Redesigning a nanobody against a fish cystatin

The target was a cystatin domain-containing protein from a teleost fish. The site spanned a helix, the neighboring strands and the loops around them. Every structure and binding effect here was computed rather than measured, and the predictions could be mistaken.

The target sequence: MGGRSEASMDEQGVKDALQYAVVEHNKERNDLYISQVAKVVKVEKQVVAGIKYYFTVEMARTSCRKGGVEKLCAVHDDPEIAAPYECTFDVWSQPWIHSIVVTKGCNH

The starting nanobody: QVQLQESGGGLVQAGGSLRLSCAASGRTFNILTMGWFRQAPGKEREFVAAIDWLFDNTYDADSVKGRFAISRDNAKNTVYLQMNSLKPEDTAVYYCAADRSNLGVRKPESYAYWGQGTQVTVSS

A model of the two together, with the target as the first chain:
């Protein structure tokens, strides 16, 4: 029986983990534009050596270009351009050694 | 179920300021976006502003840009609309709205949850 349990988006560690995963996701993409979370479908966590977070999200394209300094990076208003897609992010955090590891699975 | 309660509306002179609040209660754990719409008599609800939870990205209607600012508390259960330099055309009922997604945040049909509204009246 696995030790995974549901987590809330209200938990501070959850928000930090998802922010980190999104930043890493955007670094790895060949798209000219930043993607952002359009919807959080599910969040789970598991106490291991540290905490491992499991996110299922929909991502969507914004109007913000990679390398820009824009603070307002909204998901695009046109649904054809926003083009939402599903991703999973597994984020393993071990703060005492300053380690965060993201494993992602997106349908792109 | 999510319940939204607006407060802070009232009568103010042109050029004045008001701060609206919207408190969310109930099952708020999956809410990603909260925002404000307004409706003047005989008009459609129009978008005012929205904020997302994850990165605090804000969205503003052009008609209020530079005058209104949306913000939220640390727990994301309350959003605020700071309204400055108010004009008589800002007179409307202001509605708080919330949704699980941030797709189409400028469209009222994108929001699943709505408050009952608070009246803002700007006198000339």
């Amino acid at each position: 029986m696995g030790g995974r349990s549901e987590a809330s988006m209200d938990e501070q560690g959850v928000k930090d983990a998802l922010q980190y995963a999104v930043v890493e996701h955007n670094k790895e993409r060949n798209d000219l534009y930043i993607s952002q979370v359009a919807k959080v479908v599910k969040v789970e966590k598991q106490v291991v050596a540290g905490i491992k977070y499991y996110f299922t999200v929909e991502m969507a394209r914004t109007s913000c270009r990679k390398g820009g300094v824009e603070k307002l990076c909204a998901v695009h208003d046109d649904p054809e351009i926003a083009a939402p897609y599903e991703c999973t992010f597994d984020v393993w955090s071990q703060p005492w050694i300053h380690s965060i590891v993201v494993t992602k699975g997106c349908n792109h | 179920q999510v319940q939204l309660q607006e407060s802070g509306g009232g009568l103010v002179q042109a050029g004045g300021s008001l701060r609206l609040s919207c408190a969310a209660s109930g099952r708020t754990f999956n809410i990603l976006t909260m925002g404000w719409f307004r409706q003047a008599p005989g008009k459609e609800r129009e978008f005012v502003a929205a904020i997302d939870w994850l990165f605090d990205n804000t969205y503003d209607a052009d008609s209020v840009k530079g005058r209104f600012a949306i913000s939220r508390d640390n727990a994301k259960n309350t959003v605020y609309l700071q309204m400055n330099s108010l004009k008589p055309e800002d007179t409307a009922v202001y509605y708080c709205a919330a949704d699980r997604s941030n797709l189409g945040v400028r469209k009222p049909e994108s929001y699943a949850y709505w408050g009952q509204g608070t009246q803002v009246t700007v006198s000339s």

Numbering runs sequentially along each chain, with no antibody scheme, and all substitutions are in the binder. At the start, binder L32 in CDR1 lay against target V37 and A38. In CDR2, W53, L54 and F55 met the target helix around K15 and Q19, while N102 in CDR3 paired its backbone with target A38. Each step was made from the best design so far, which I call the reference, and compared with it.

Step 1 introduced L32->V/L54->Y/N102->M, and predicted binding weakened sharply. All three original residues had touched target V37, so one stretch of strand was disturbed from three loops at once. The variant could not be placed reliably, leaving the responsible substitution unknown.

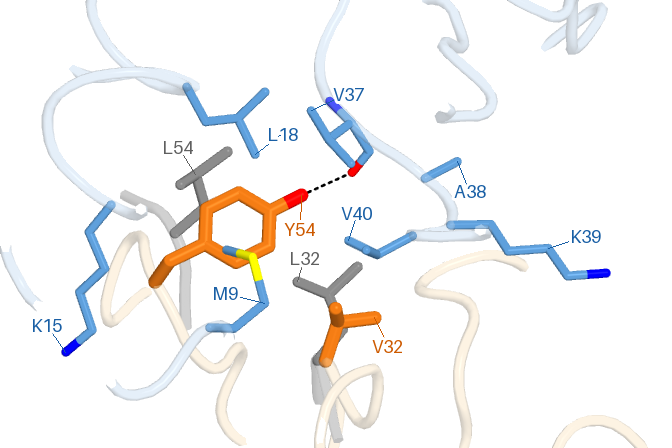
L54->Y and L32->V near target L18, V37 and A38, with old side chains gray, new ones orange and target residues blue. These views use one predicted model apiece and draw its polar contacts as dashes; the discussion ignores those that don't recur across predictions.

With F29->G/N30->L/F55->L in step 2, predicted binding improved. In CDR1, F29 and N30 had only grazed the target. Now G29 made a backbone hydrogen bond with target M9, and L30 rested on target V40, as did binder L32. L55 left the helix, keeping target Q36 and reaching K71. Glycine's flexibility may have let the loop approach while leucine covered a nonpolar patch, though neither was tested alone. This became the reference.

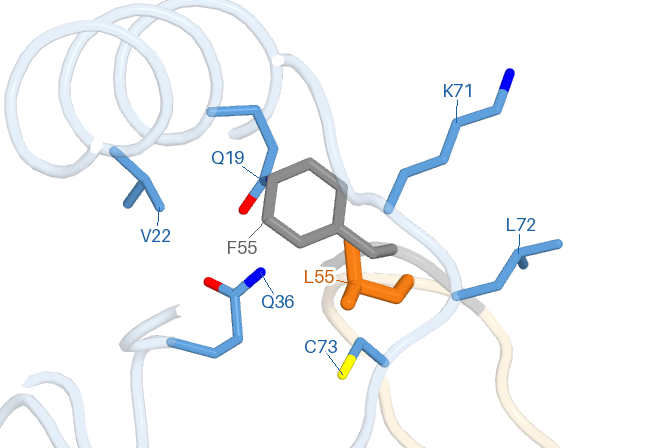
F55->L among target Q19, V22, Q36 and K71.

As I read the prediction, step 3, L55->E/N57->Y/S101->D, was a heavy loss, and it yielded no dependable pose. S101 in CDR3 had hydrogen-bonded to the backbone of target A38. Aspartate cannot normally donate such a bond from its side chain, which may have mattered, but the CDR2 substitutions could also have been responsible.

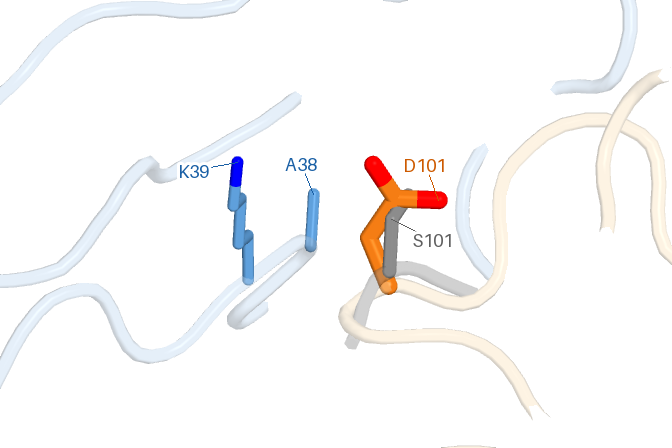
S101->D beside target A38 and K39, with the variant overlaid on the earlier design's pose.

With G29->T/S101->E in place at step 4, the binder plausibly bound far worse, according to the prediction. T29 kept the backbone bond to target M9, and E101 gained a salt bridge to target K39. However, E101 also sat near the like-charged target E58, and hydrogen bonds from binder 101 and 102 to the backbone of target A38 and V37 disappeared. The salt bridge apparently could not compensate.

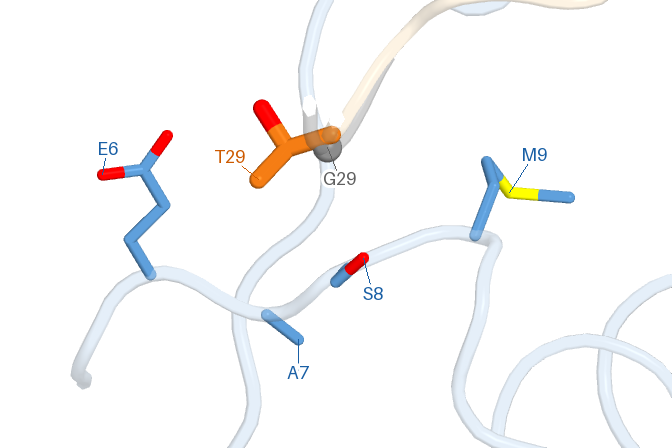
G29->T beside target S8 and M9.

Step 5 put L30->P/I31->M/R100->P/L103->Y in the binder: predicted to be on par with the reference. In CDR3, Y103 covered more surface than leucine and hydrogen-bonded to target E58. But the pose shifted, P100 lacked arginine's bond to the backbone of target V41, and G29 lost its bond to target M9. Gains and losses may have cancelled, and the reference stayed.

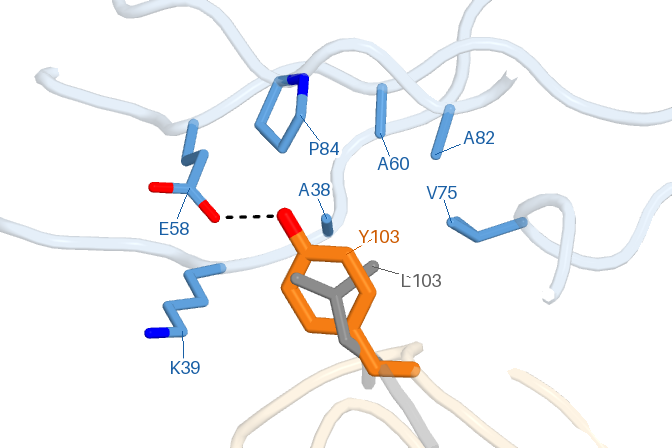
L103->Y among target K39, E58, V75 and P84.

When step 6 introduced L55->F/Y59->E/R100->G/N102->Y, modelled binding weakened. F55 returned to the target helix, E59 lay against target L72 in place of A74, and Y102 kept the backbone pairing with target A38. G100, though, gave up arginine's packing on target K39 and its bond to V41, while S101 lost its bond to target A38. I suspect a looser hold on the strand.

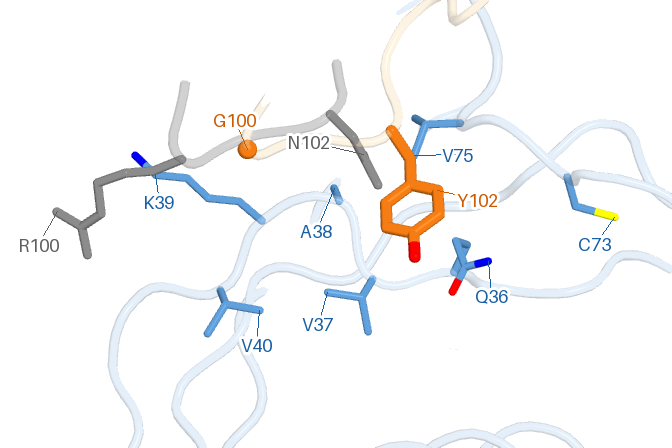
N102->Y and R100->G along target Q36 to V40, near V75.

With L55->G/N102->V in step 7, computed binding held steady. G55 gave up the contacts with target Q36 and K71. V102 lost asparagine's hydrogen bond to target V37, but kept the backbone pairing with A38 and touched V75. Neither original side chain seemed indispensable, but the substitutions were not carried forward.

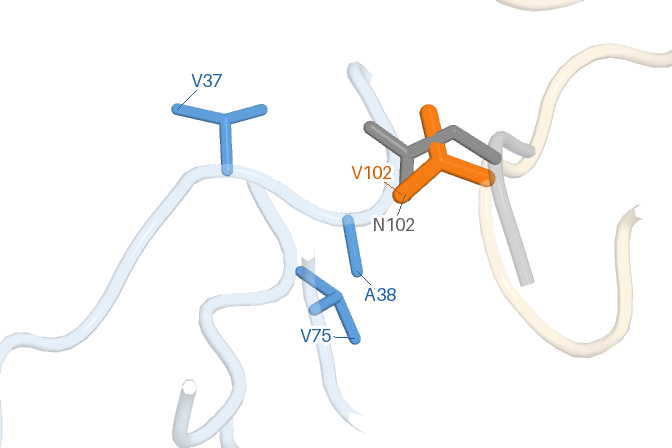
N102->V beside target V37, A38 and V75.

To my eye, step 8, G29->R/L54->I/L55->R/Y59->F, was a large predicted loss. The replaced residues had contacted the target's M9 loop, helix, strand and A74 region. Bulky arginines or the branched isoleucine might have spoiled the fit, but without a trustworthy pose the contacts could not explain it.

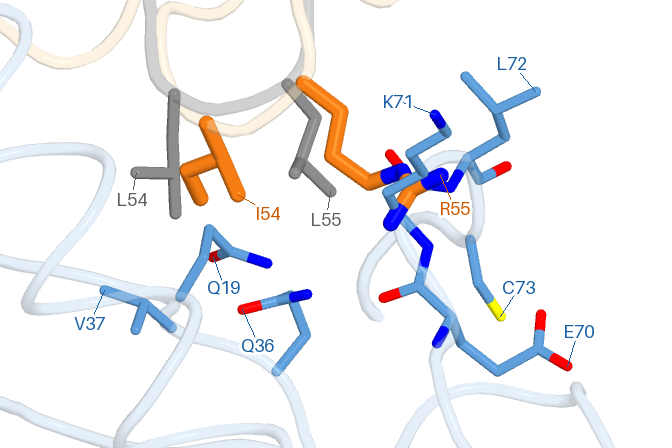
L54->I and L55->R near target Q19, V37 and K71, with the variant overlaid on the earlier design's pose.

With L32->V/L55->F/S101->I in place at step 9, the binder was expected to bind worse. The shorter V32 no longer reached target K39, and F55 traded target K71 for V37. I101 still touched target K39 but lacked serine's bond to the A38 backbone, and N102 lost its bond to target V37. These losses perhaps outweighed a new salt bridge between binder D56 and target K15.

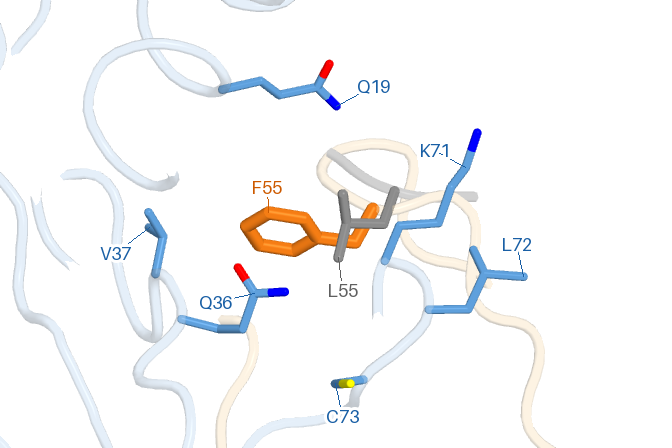
L55->F near target Q36, V37 and K71.

Step 10 brought R27->Q/L30->Y/L55->M/N57->L: likely a poorer binder than the reference, by the prediction. Y30 hydrogen-bonded to target E6 and the V43 backbone, and both M55 and L57 touched target L72. Against that, the salt bridge from R27 to target E6 vanished, and binder L32 slid off target K39 and V40 onto V37 and A38. Unsettling CDR1 may have cost more than tyrosine added.

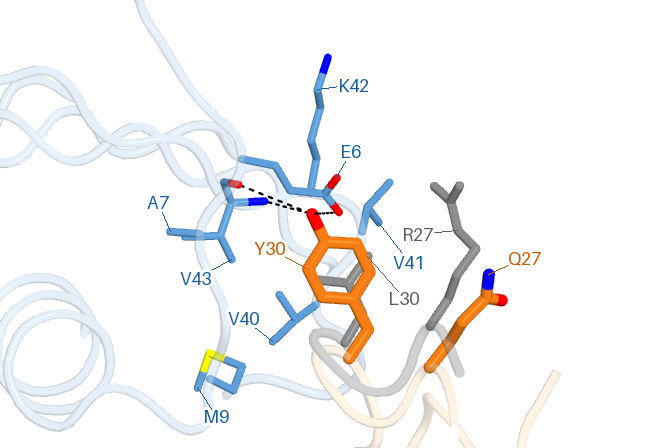
L30->Y and R27->Q near target E6, V40 and V43.

When I31->L/R100->H went in at step 11, predicted binding stayed about the same. L31 merely brushed target M9. H100 lay against target K39 as arginine had, with a backbone bond to target V40 replacing the bond to V41. Histidine seemed an adequate stand-in, and the step 2 design remained the reference.

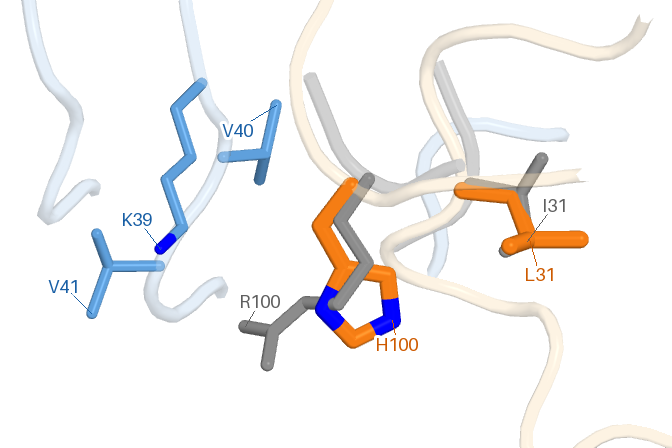
R100->H and I31->L with target K39, V40 and V41.

With L54->W/N102->L in step 12, modelled binding improved. L54 had touched target Q19 and V37. Tryptophan kept those, extended to M9, K15 and L18, and hydrogen-bonded to Q36. L102 preserved the backbone pairing with target A38 despite losing the bond to V37. The broad indole ring probably filled the space between helix and strand better, although the two substitutions were not separated. Both entered the reference.

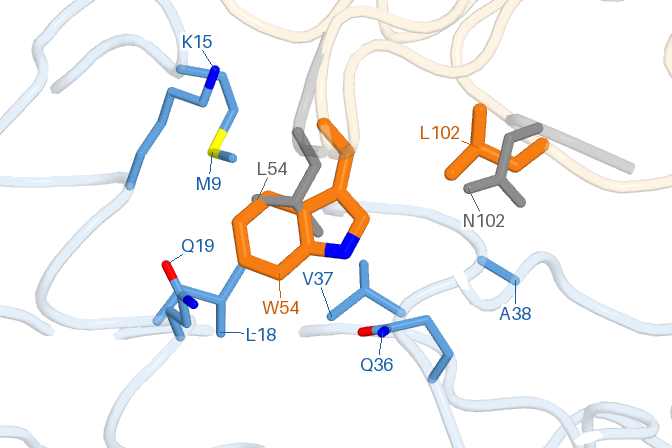
L54->W and N102->L with target K15, L18, Q19, V37 and A38.

The way I saw it, step 13, R27->S/N57->D/R100->L/S101->D, was a severe loss in predicted binding. S27 dropped the salt bridge to target E6. L100 and D101 lost the hydrogen bonds to the target backbone at V40, V41 and A38, and binder R106 parted from target D77. Losing polar anchors in both CDR1 and CDR3 seemed the likeliest cause.

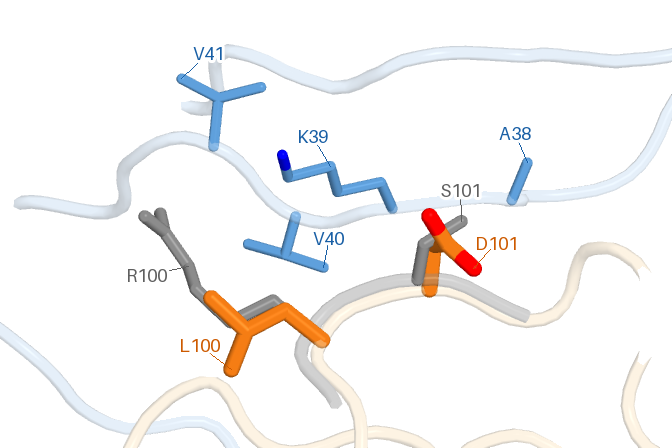
R100->L and S101->D along target A38 to V41.

With G29->A/L30->F/L32->F in place at step 14, the binder was predicted to bind much worse. A29 lacked glycine's backbone bonds to target S8 and M9, F30 only skimmed target V40, and the R27 salt bridge to target E6 broke. Although F32 spread along target V37 to V40, the enlarged CDR1 appeared too bulky to sit closely.

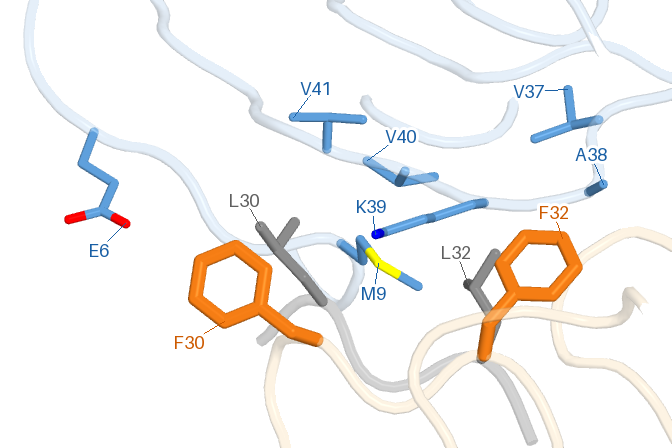
L32->F and L30->F near target M9 and V37 to V41.

Step 15 placed D52->N/W53->L/D56->E/G104->R in the binder: predicted to bind better than the reference. R104 in CDR3 reached target P79, where glycine had made no lasting contact. Binder L32 regained target V40, and W54 switched its hydrogen bond from target Q36 to the K15 backbone. L53 hardly met the target, N52 and E56 stayed clear, and S101 lost its bond to target A38. The contacts explained the gain only partly. All four substitutions were carried forward.

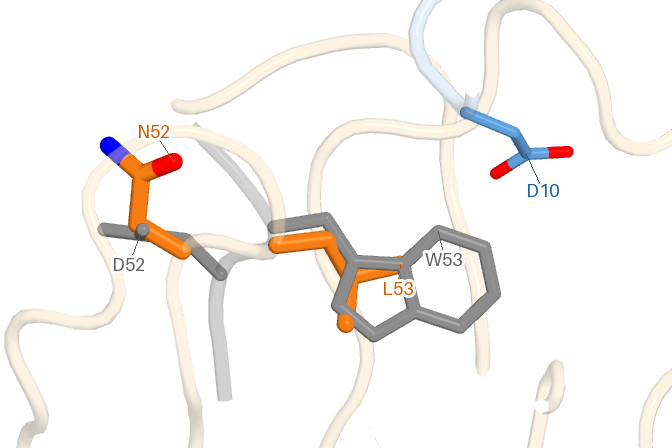
W53->L and D52->N with target D10.

When step 16 introduced T28->I/N57->Y, computed binding hardly moved. I28 made no stable contact. Y57 settled against target L72 and A74, while its neighbor L55 let go of target K71. That looked like an even trade, and the reference was kept.

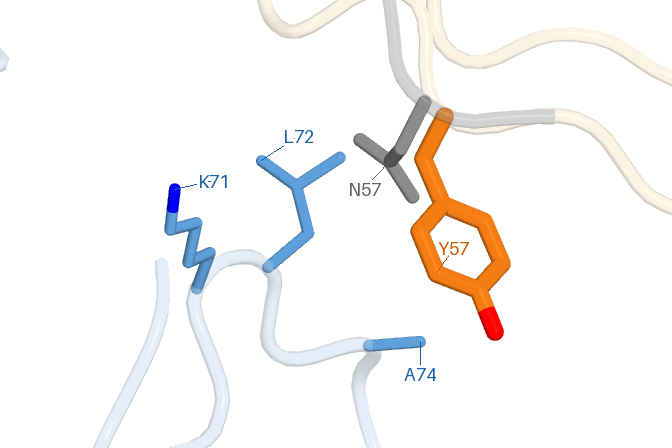
N57->Y beside target K71, L72 and A74.

With L30->S/L32->F/W54->L in step 17, predicted binding fell steeply, and no credible pose emerged. L30 and L32 had covered target V40, and W54 had bridged helix and strand. Leucine at 54 had served in earlier references, so I suspect the combined disturbance of both nonpolar patches.

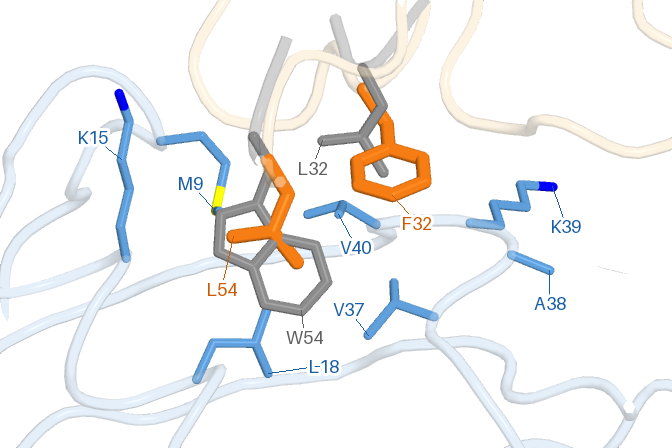
W54->L and L32->F near target M9, L18, V37 and V40.

On my reading, step 18, L53->D/W54->Q, was a major loss for modelled binding. D53 formed a salt bridge with target K15, but Q54 retained only target L18 from the broad surface tryptophan had covered, and binder L32 left target M9. A charge pair was apparently a poor exchange for aromatic packing.

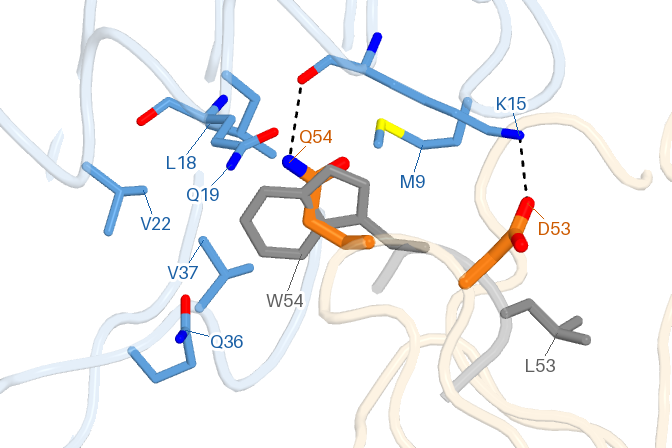
W54->Q and L53->D near target K15, L18, Q19 and V37.

With G29->V/L30->Q/S101->L/L103->V in place at step 19, the binder was expected to bind far worse. G29 had bonded to target M9, L30 had covered target V40, and L103 had rested on target A38. Crowding at 29 and 101 was plausible, but the pose was too uncertain to show it.

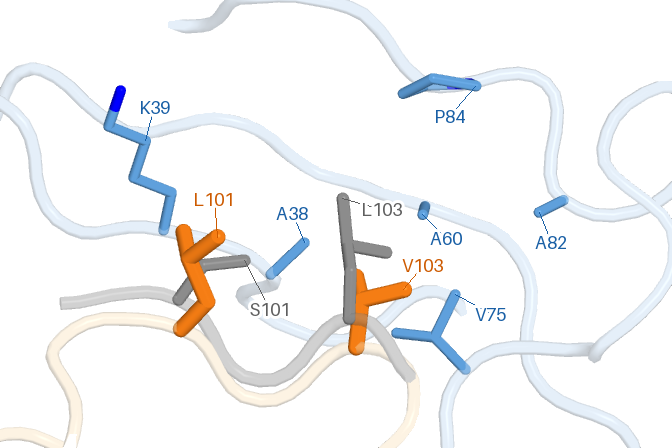
L103->V and S101->L near target A38, K39 and V75.

The best design overall came from step 15. It carried F29->G/N30->L/D52->N/W53->L/L54->W/F55->L/D56->E/N102->L/G104->R and was predicted to bind far better than the start, with a confidently modelled interface.

Its sequence: QVQLQESGGGLVQAGGSLRLSCAASGRTGLILTMGWFRQAPGKEREFVAAINLWLENTYDADSVKGRFAISRDNAKNTVYLQMNSLKPEDTAVYYCAADRSLLRVRKPESYAYWGQGTQVTVSS

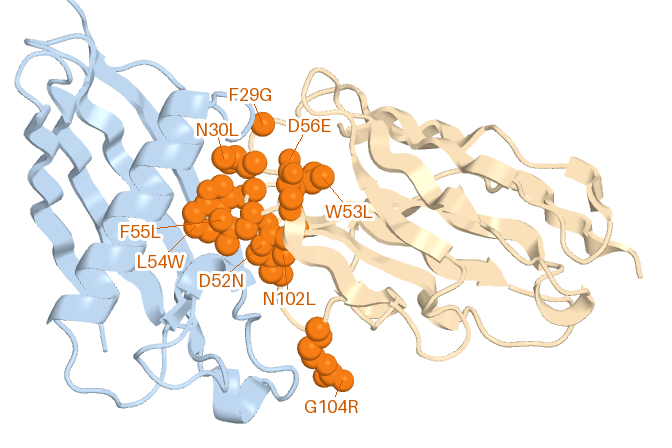
The whole final complex, with the target pale blue, the binder pale orange and side chains that differ from the start as orange spheres.

So what did this target want? The predictions favored nonpolar packing combined with hydrogen bonds to its backbone. In CDR2, that meant tryptophan at 54, spanning target M9, the helix and V37. In CDR1, it meant glycine at 29 against the backbone of target M9, leucines at 30 and 32 over target V40, and arginine at 27 facing target E6. In CDR3, it meant arginine or histidine at 100 along the target strand, a small serine at 101, and a residue such as leucine at 102 whose backbone paired with target A38. Binder L103 and R104 added packing on target A38 and P79, while positions 28, 31, 55 and 57 tolerated some change.

The predictions went against designs that enlarged binder G29, resized L32, put acidic or bulky residues at 101, or gave up W54, even where a new salt bridge appeared. Since substitutions always came in groups, each of these preferences remains an inference.